# Editing an antibody Fv against the helix and strand of a bacterial cytoplasmic protein

The surface this antibody covered was a helix, the strand running alongside it and the loop joining them, plus a small neighbouring patch from earlier in the chain. The target was a bacterial cytoplasmic protein, possibly just one domain of it. Nobody measured binding here: every structure and outcome came from computational prediction.

Target sequence: MIVGVARAELSLPGARGLKDKRRLVKSLVERAQHRFRVSAAEIDHHDTWRRAAVGFACVSTSTRHAHEILSEIAGFVERQDEIVLMDFQVEIR

Starting Fv: VH: EVKLEESGGGLVQPGGSMKLSCVASGIKFNNYFMSWVRQSPEKGLEWVAEIKPKFLSYATHYAASVKGRFTISRDDSKSSVYLQMNNLRPEDTGIYYCTTMNFTIRILQYWGQGTSLTVSS VL: DIVLTQSPASLAVSLGQRATISCRASESLKEKKLSLLNWFQQRPGQPPKLLIYAASNLQSGVPARFSGSGSGTDFSLNIHPMEEDDTAMYFCQQSKDDDITFGGGTKLEIK

Predicted structure:
């Protein structure tokens, strides 16, 4: 059993307040969970309205497959119009 | 503290070959894009090549001026990136910096001190 | 390739005054709500050091007297107040294109 984890650092340059930031991040998290069948949550920067950190975790049978899932997640986050992916740190456990 | 230490530069004749090495410390090397940037008085700063981390299949990309002659590679177990340079030309003369690059907005965040390459007869 | 044109090529500024360096791109550097233009300082005998990323964001550890502005194709780096340690070459760099390019540089000196 392989567990792939990732930490995404996000910038939200267009966010107009903490409520707006939370709506954007919640939408991202929920869409990623649905599309990739992964665990996801906002994990840091909760009181900063132009930053967020989101964690992802997936279960796989191989390191290659775990990396493929995490690569797909990174691409998905990168394609979001209102969110800028600043960093994406990956670990296989 | 992040450190990038290049080595392997020197004097070489046109048509020759050289391999540069860079050792990184103070970062989670296997999560970084690694890159080479060179600098000369004539051309200033020029990006040369990049190599992506393992989860992005170690994909590579090269500047047009070096494509087919240079090969970037990495060894994550040694926290090292390499630049194999073949069929060297006088125009390749310069200081070669090892750099880290941010995944998405392509920020060249950390730089080594550089290693000098001179291509001259 | 995206061409970056810096001006002036050389600039002398009195201590405590404002230095302004310009960078113009041959095409828009906008991606989403960011302009992908970065600024570097290079002191004599040293490698480049990142100052500003995405046009206006100050890199960690860089003094607040450095600031960046502009969007699209026209960008400026401002240094105020000018200090002795700011004598260096300054480069802009775009990361919009897969083929990264740099400006030709601006030499900044104390007048």
């Amino acid at each position: 059993m392989i567990v792939g984890v990732a930490r995404a650092e996000l910038s939200l340059p267009g966010a107009r307040g903490l409520k707006d930031k939370r709506r954007l991040v919640k939408s991202l998290v929920e869409r990623a969970q649905h599309r990739f069948r992964v665990s996801a949550a906002e994990i840091d920067h909760h009181d900063t309205w132009r930053r967020a950190a989101v964690g992802f975790a997936c279960v796989s049978t191989s390191t290659r497959h775990a990396h493929e899932i995490l690569s797909e997640i990174a691409g998905f986050v990168e394609r979001q119009d209102e969110i800028v992916l600043m960093d994406f740190q990956v670990e296989i456990r | 503290e992040v450190k990038l230490e290049e080595s392997g530069g020197g004097l070489v004749q046109p048509g020759g070959s050289m391999k540069l090495s860079c050792v990184a410390s103070g970062i989670k090397f296997n999560n970084y894009f690694m890159s080479w940037v060179r600098q000369s008085p004539e051309k200033g700063l020029e990006w040369v090549a990049e190599i992506k981390p393992k989860f992005l299949s170690y994909a590579t990309h090269y500047a047009a001026s070096v494509k087919g002659r240079f090969t970037i590679s990495r060894d994550d177990s040694k926290s090292s990136v390499y630049l194999q340079m073949n069929n060297l030309r006088p125009e390749d003369t310069g200081i070669y910096y090892c750099t880290t690059m941010n995944f998405t907005i392509r920020i060249l965040q950390y730089w080594g001190q550089g290693t000098s390459l001179t291509v001259s007869s | 390739d995206i061409v970056l044109t810096q001006s002036p090529a050389s600039l002398a500024v009195s201590l405590g005054q404002r230095a302004t360096i310009s960078c113009r791109a041959s095409e828009s550097l906008k991606e989403k709500k960011l302009s992908l233009l970065n600024w570097f300082q290079q002191r004599p005998g040293q490698p480049p050091k990142l100052l500003i990323y995405a046009a206006s964001n100050l890199q960690s550890g860089v003094p607040a007297r450095f600031s960046g502005s502009g969007s699209g194709t026209d960008f400026s780096l401002n240094i105020h107040p000018m200090e002795e340690d700011d004598t260096a070459m300054y480069f802009c760099q775009q990361s919009k294109d897969d083929d990264i390019t740099f400006g030709g540089g601006t030499k900044l000196e104390i007048k």

H: and L: mark the antibody's heavy and light chains, and residues without a prefix belong to the target. Numbering runs sequentially along each chain, not by an antibody scheme. A script chose the edits, and each candidate was built on and compared with the best design so far, called the reference.

## 1. H:T104G

In CDR-H3, H:Thr104 rested against Glu78 and Leu85 and hydrogen bonded to the Leu85 backbone. Of the two, the starting design and the H:T104G variant, the better predicted binder was the variant, by a wide margin. It became the reference.

H:Gly104 only grazed Glu78, Leu85 and Met86, so added contact at this position did not explain the gain. Threonine's branched side chain may have been cramped between helix and strand, or glycine may have allowed a more comfortable loop shape.

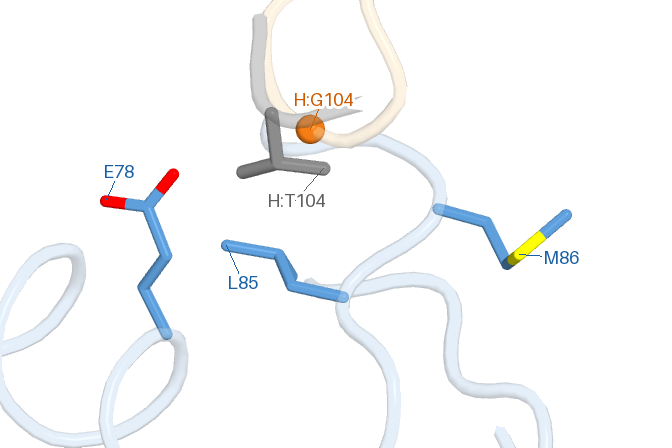
H:T104G beside Glu78, Leu85 and Met86, with the old side chain in gray, the new residue in orange and target residues in blue. Dashes in these pictures mark polar contacts in a single prediction; the text goes by what most predictions agree on, which may be fewer bonds.

## 2. H:L56F, H:G104Y and L:L34F

H:Leu56 in CDR-H2 touched Ser71, H:Gly104 skimmed Glu78, Leu85 and Met86, and L:Leu34 in CDR-L1 lay against Val84. According to the prediction, these edits made the antibody far worse at holding the target, and the reference stood.

The variant could not be placed reliably, so its contacts were unknown. A tyrosine where glycine had helped was a plausible source of crowding, but all three edits added bulk and none could be singled out.

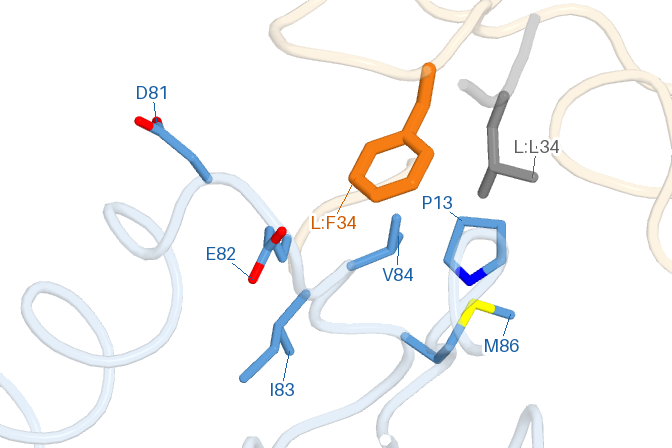
L:L34F with target residues Pro13, Asp81, Glu82, Ile83, Val84 and Met86.

## 3. H:N31Y, H:I105W and L:K32F

H:Asn31 in CDR-H1 touched Gln89 and Val90 and hydrogen bonded to the Val90 backbone, while H:Ile105 sat on Met86. L:Lys32 hydrogen bonded to the backbone of Glu78, Gln80 and Ile83 and contacted Asp81 and Val84. The thing to know about this trio is that it sharply weakened the predicted interaction. It was dropped.

Again, no trustworthy binding mode emerged. Lysine's amino group suits the exposed carbonyls at the end of a helix, and phenylalanine cannot donate those hydrogen bonds. That was one possible cause, though either of the other large rings could also have interfered.

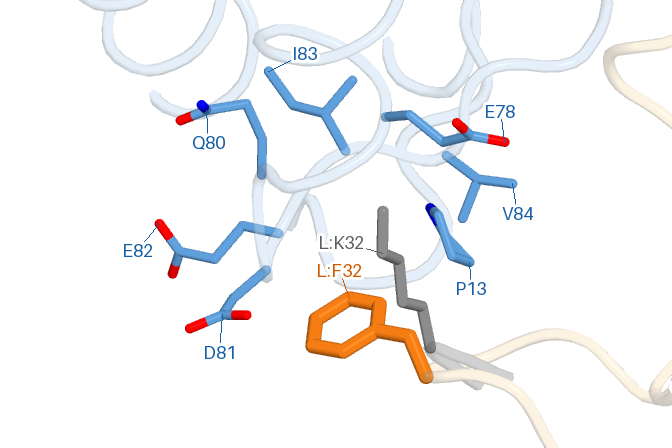
L:K32F, with the variant laid onto the earlier design's pose, near Pro13, Glu78 and the stretch from Gln80 to Val84.

## 4. H:Q109E

H:Gln109 in CDR-H3 had no consistent contact with the target. Between the reference and the H:Q109E variant, neither came out as the better predicted binder, so glutamine stayed.

The glutamate made no lasting contact either. Its charge was probably too far from the target to matter.

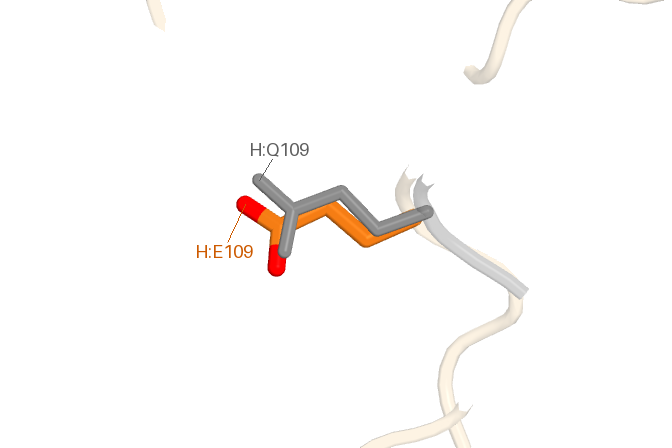
H:Q109E, with no target residue close enough to be drawn.

## 5. H:L56E, H:F103I and H:G104K

H:Leu56 touched Ser71, H:Phe103 nestled among Ala74, Glu78, Leu85 and Phe88, and H:Gly104 lightly met Glu78, Leu85 and Met86. In the model, the combination left the antibody much worse at holding the target, and it was discarded.

The complex was too uncertain to read contacts from. Lysine near Glu78 might look attractive, but it put a long side chain where there may have been no room. Losing the H:Phe103 ring or placing a charge at H:56 could also have contributed.

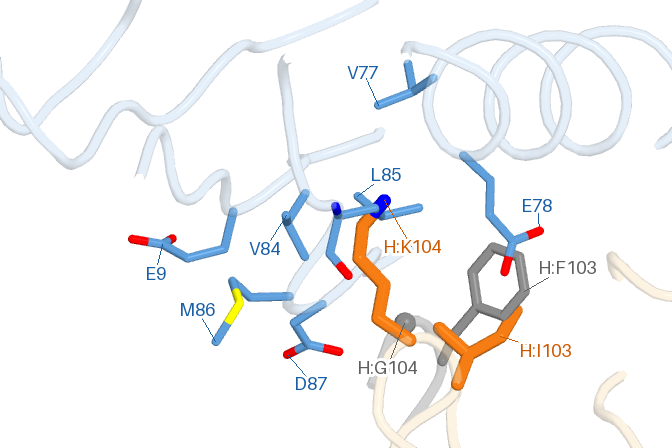
H:G104K and H:F103I, with the variant laid onto the earlier design's pose, near Glu9, Val77, Glu78 and the stretch from Val84 to Asp87.

## 6. H:F103H

H:Phe103 spanned helix and strand, contacting Ala74, Glu78, Leu85 and Phe88. The thing to know about H:F103H is that it strengthened the predicted interaction. This candidate became the reference.

H:His103 still lay against Phe88, but now hydrogen bonded to Glu78 and made a backbone-to-backbone hydrogen bond with Asp87. The site was partly greasy and partly acidic, so a smaller flat ring that could donate a hydrogen bond probably suited it better.

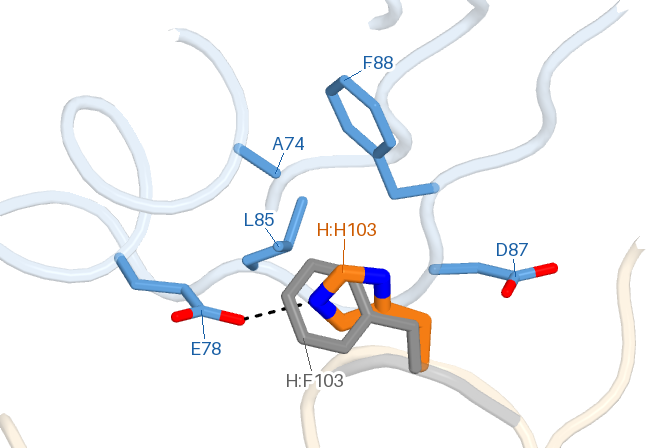
H:F103H among Ala74, Glu78, Leu85, Asp87 and Phe88.

## 7. L:K33L

L:Lys33 in CDR-L1 leaned on Pro13 and Gly14. Of the reference and the L:K33L variant, neither was predicted to bind appreciably better, and lysine was retained.

Leucine kept the Pro13 contact but not the one with Gly14. Either side chain could offer a hydrocarbon surface to proline, which suggested that the charge mattered little.

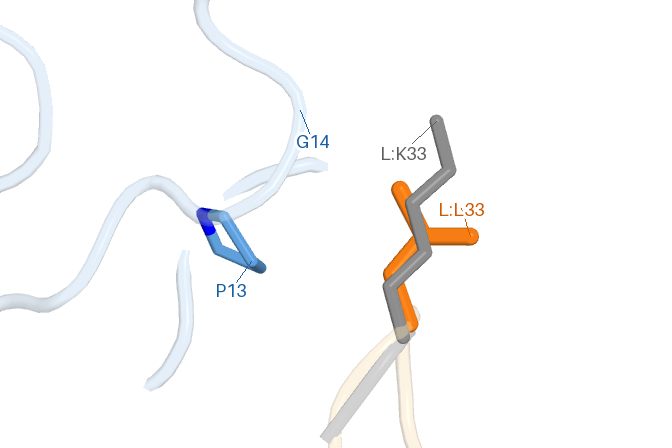
L:K33L next to Pro13 and Gly14.

## 8. H:N30Y

H:Asn30 in CDR-H1 did not regularly reach the target. According to the prediction, H:N30Y made the antibody no better or worse at holding on, so the reference was unchanged.

The longer tyrosine just brushed Val90 and Glu91. Such a glancing touch at the rim probably buried too little surface to help.

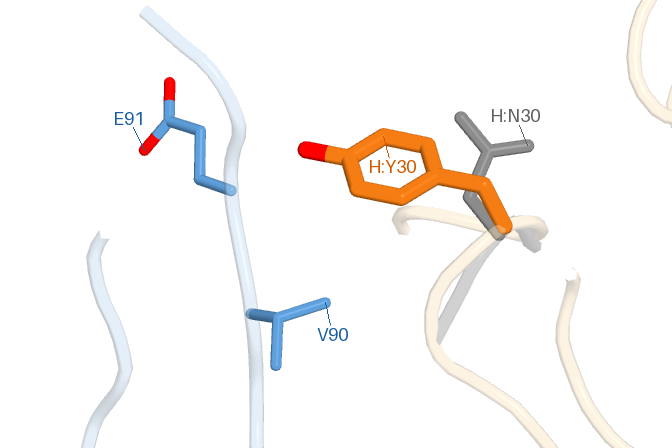
H:N30Y near Val90 and Glu91.

## 9. H:K54W

H:Lys54 in CDR-H2 rested against His67 on the helix. What stood out about H:K54W was that it greatly weakened the modelled interaction. It was not kept.

Tryptophan touched His67 and also reached Val90 and Ile92, but H:Phe55 lost contact with Leu70 and H:Leu56 with Ser71. The bulky ring seemed to gain its own contacts by shifting the rest of the loop on the helix.

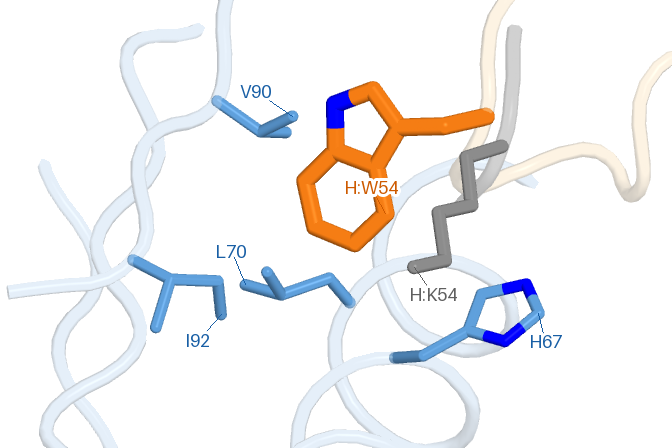
H:K54W with His67, Leu70, Val90 and Ile92.

## 10. H:L56F

H:Leu56, this time edited alone, sat against Ser71. Of the reference and the H:L56F variant, the better predicted binder was the reference, by a long way, and it stayed.

Phenylalanine hardly reached Ser71, while H:His103 picked up closer contact with Glu78. Those small shifts did not account for so large a drop, although a rigid ring may have fitted poorly beside the helix. The result also meant this edit could have contributed to the loss in candidate 2.

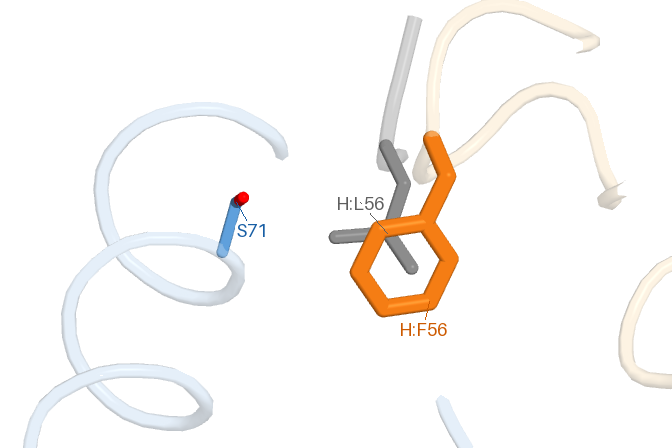
H:L56F beside Ser71.

## 11. H:N30Y, H:K54E and L:E31Y

H:Asn30 had no stable contact, H:Lys54 lay against His67, and L:Glu31 in CDR-L1 only grazed Val84. According to the prediction, these edits together made the antibody better at holding the target. All three went into the new reference.

H:Tyr30 brushed Val90 and Glu91, H:Glu54 kept the His67 contact, and L:Tyr31 settled against Val84. H:Asn31 also gained a hydrogen bond to Gln89. Tyrosine plausibly covered the nonpolar valine better than glutamate had, and an acid may have suited His67 better than lysine, though no salt bridge appeared. H:N30Y had made no difference alone, which pointed towards the other two edits, but neither was tested separately.

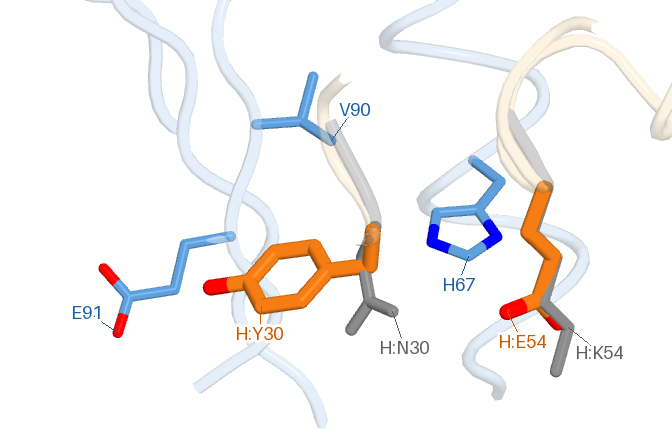
H:K54E and H:N30Y with His67, Val90 and Glu91.

## 12. H:F55L

H:Phe55 in CDR-H2 filled a patch between helix and strand formed by His67, Leu70, Ser71, Phe88 and Val90. The point about H:F55L is that it left the predicted interaction about where it was. Phenylalanine stayed.

Leucine touched the same residues, and its backbone hydrogen bonded to Ser71. H:His103 gained a backbone-to-backbone hydrogen bond with Phe88, while H:Leu56 lost its Ser71 contact. The patch apparently accepted a sizeable hydrophobic side chain whether or not it was aromatic.

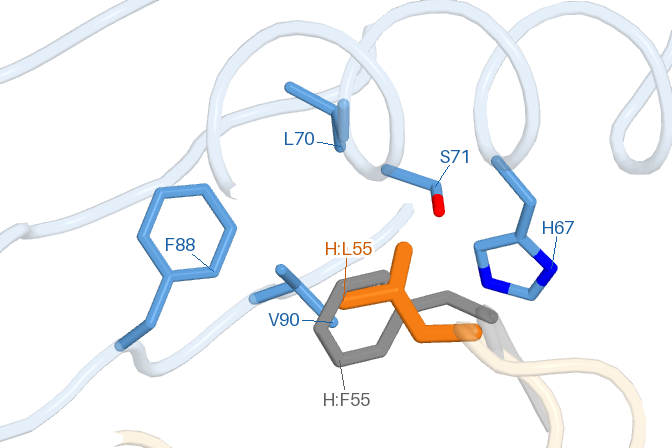
H:F55L among His67, Leu70, Ser71, Phe88 and Val90.

## 13. H:N31V

H:Asn31 lay against Gln89 and Val90, hydrogen bonding to Gln89 and to the Val90 backbone. Neither the reference nor the H:N31V variant had a clear edge in predicted binding, so asparagine remained.

Valine touched only Gln89 and lost the hydrogen bonds. However, H:Lys28 formed a salt bridge with Glu91, and H:Tyr30 hydrogen bonded to the same residue. These new contacts may have offset the loss.

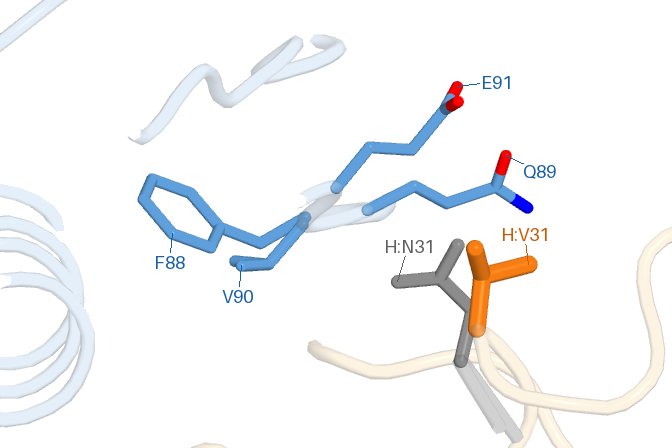
H:N31V alongside Phe88, Gln89, Val90 and Glu91.

## 14. H:F55N

H:Phe55 contacted His67, Leu70, Ser71, Phe88 and Val90. By the model's account, H:F55N made the antibody far worse at holding the target, and the reference stood.

Asparagine touched His67 and made a backbone hydrogen bond to Ser71, but left Leu70, Phe88 and Val90 behind. H:Leu56 came off Ser71, and H:His103 traded its backbone partner from Asp87 to Phe88. A salt bridge from H:Lys28 to Glu91 and a contact from L:Leu34 to Met86 did not compensate. Since leucine had been tolerated, the likely cause was the loss of hydrophobic filling.

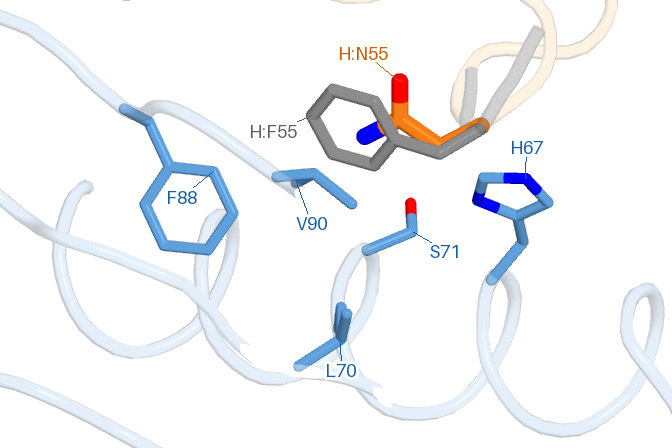
H:F55N with His67, Leu70, Ser71, Phe88 and Val90.

## 15. H:Y30T

H:Tyr30 made only fleeting contact with Val90 and Glu91. The thing to know about H:Y30T is that it left the predicted interaction essentially alone. The reference kept its tyrosine.

Threonine had no persistent contact with the target. Together with candidate 8, this suggested that H:30 contributed little.

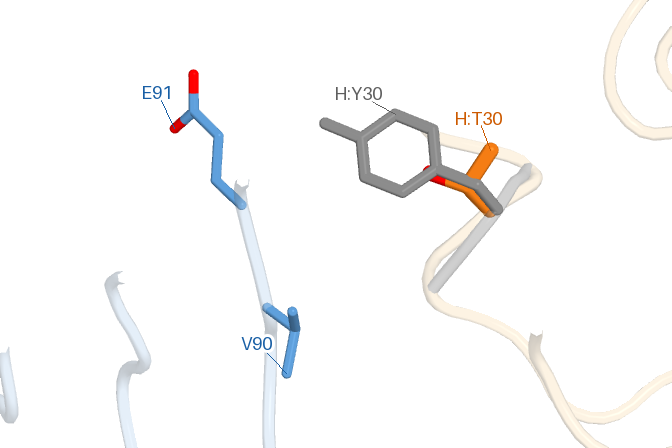
H:Y30T near Val90 and Glu91.

## What the predictions favored for this target

The best design was candidate 11, carrying H:N30Y, H:K54E, H:F103H, H:T104G and L:E31Y. Its modelled interface was confident, and its predicted binding was far better than that of the starting design.

Final Fv: VH: EVKLEESGGGLVQPGGSMKLSCVASGIKFYNYFMSWVRQSPEKGLEWVAEIKPEFLSYATHYAASVKGRFTISRDDSKSSVYLQMNNLRPEDTGIYYCTTMNHGIRILQYWGQGTSLTVSS VL: DIVLTQSPASLAVSLGQRATISCRASESLKYKKLSLLNWFQQRPGQPPKLLIYAASNLQSGVPARFSGSGSGTDFSLNIHPMEEDDTAMYFCQQSKDDDITFGGGTKLEIK

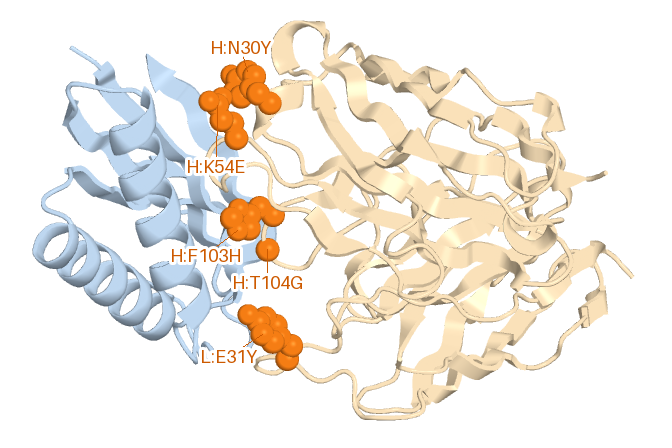
The whole final complex, with the target in pale blue, the antibody in pale orange and side chains that differ from the start as orange spheres.

Between helix and strand, the predictions favored phenylalanine or leucine at H:55 to cover Leu70, Phe88 and Val90. They favored histidine at H:103, touching Phe88 and hydrogen bonding to Glu78, and glycine next door at H:104. H:Glu54 by His67 and L:Tyr31 on Val84 were favored as part of a combination.

The target's backbone supplied further grip, with H:Asn102 hydrogen bonding at Met86 and L:Lys32 at Glu78, Gln80 and Ile83. H:Ile105 and L:Tyr53 covered Met86, and L:Leu34 covered Pro13 and Val84. None of these was edited alone, so their individual worth remained uncertain. H:30, H:31, H:109 and L:33 tolerated the single edits tried.

The things to avoid, according to the predictions, were a small polar residue at H:55, tryptophan at H:54 and phenylalanine in place of H:Leu56. Large side chains at H:104 and an aromatic ring at L:32 also looked risky, though they were seen only alongside other edits.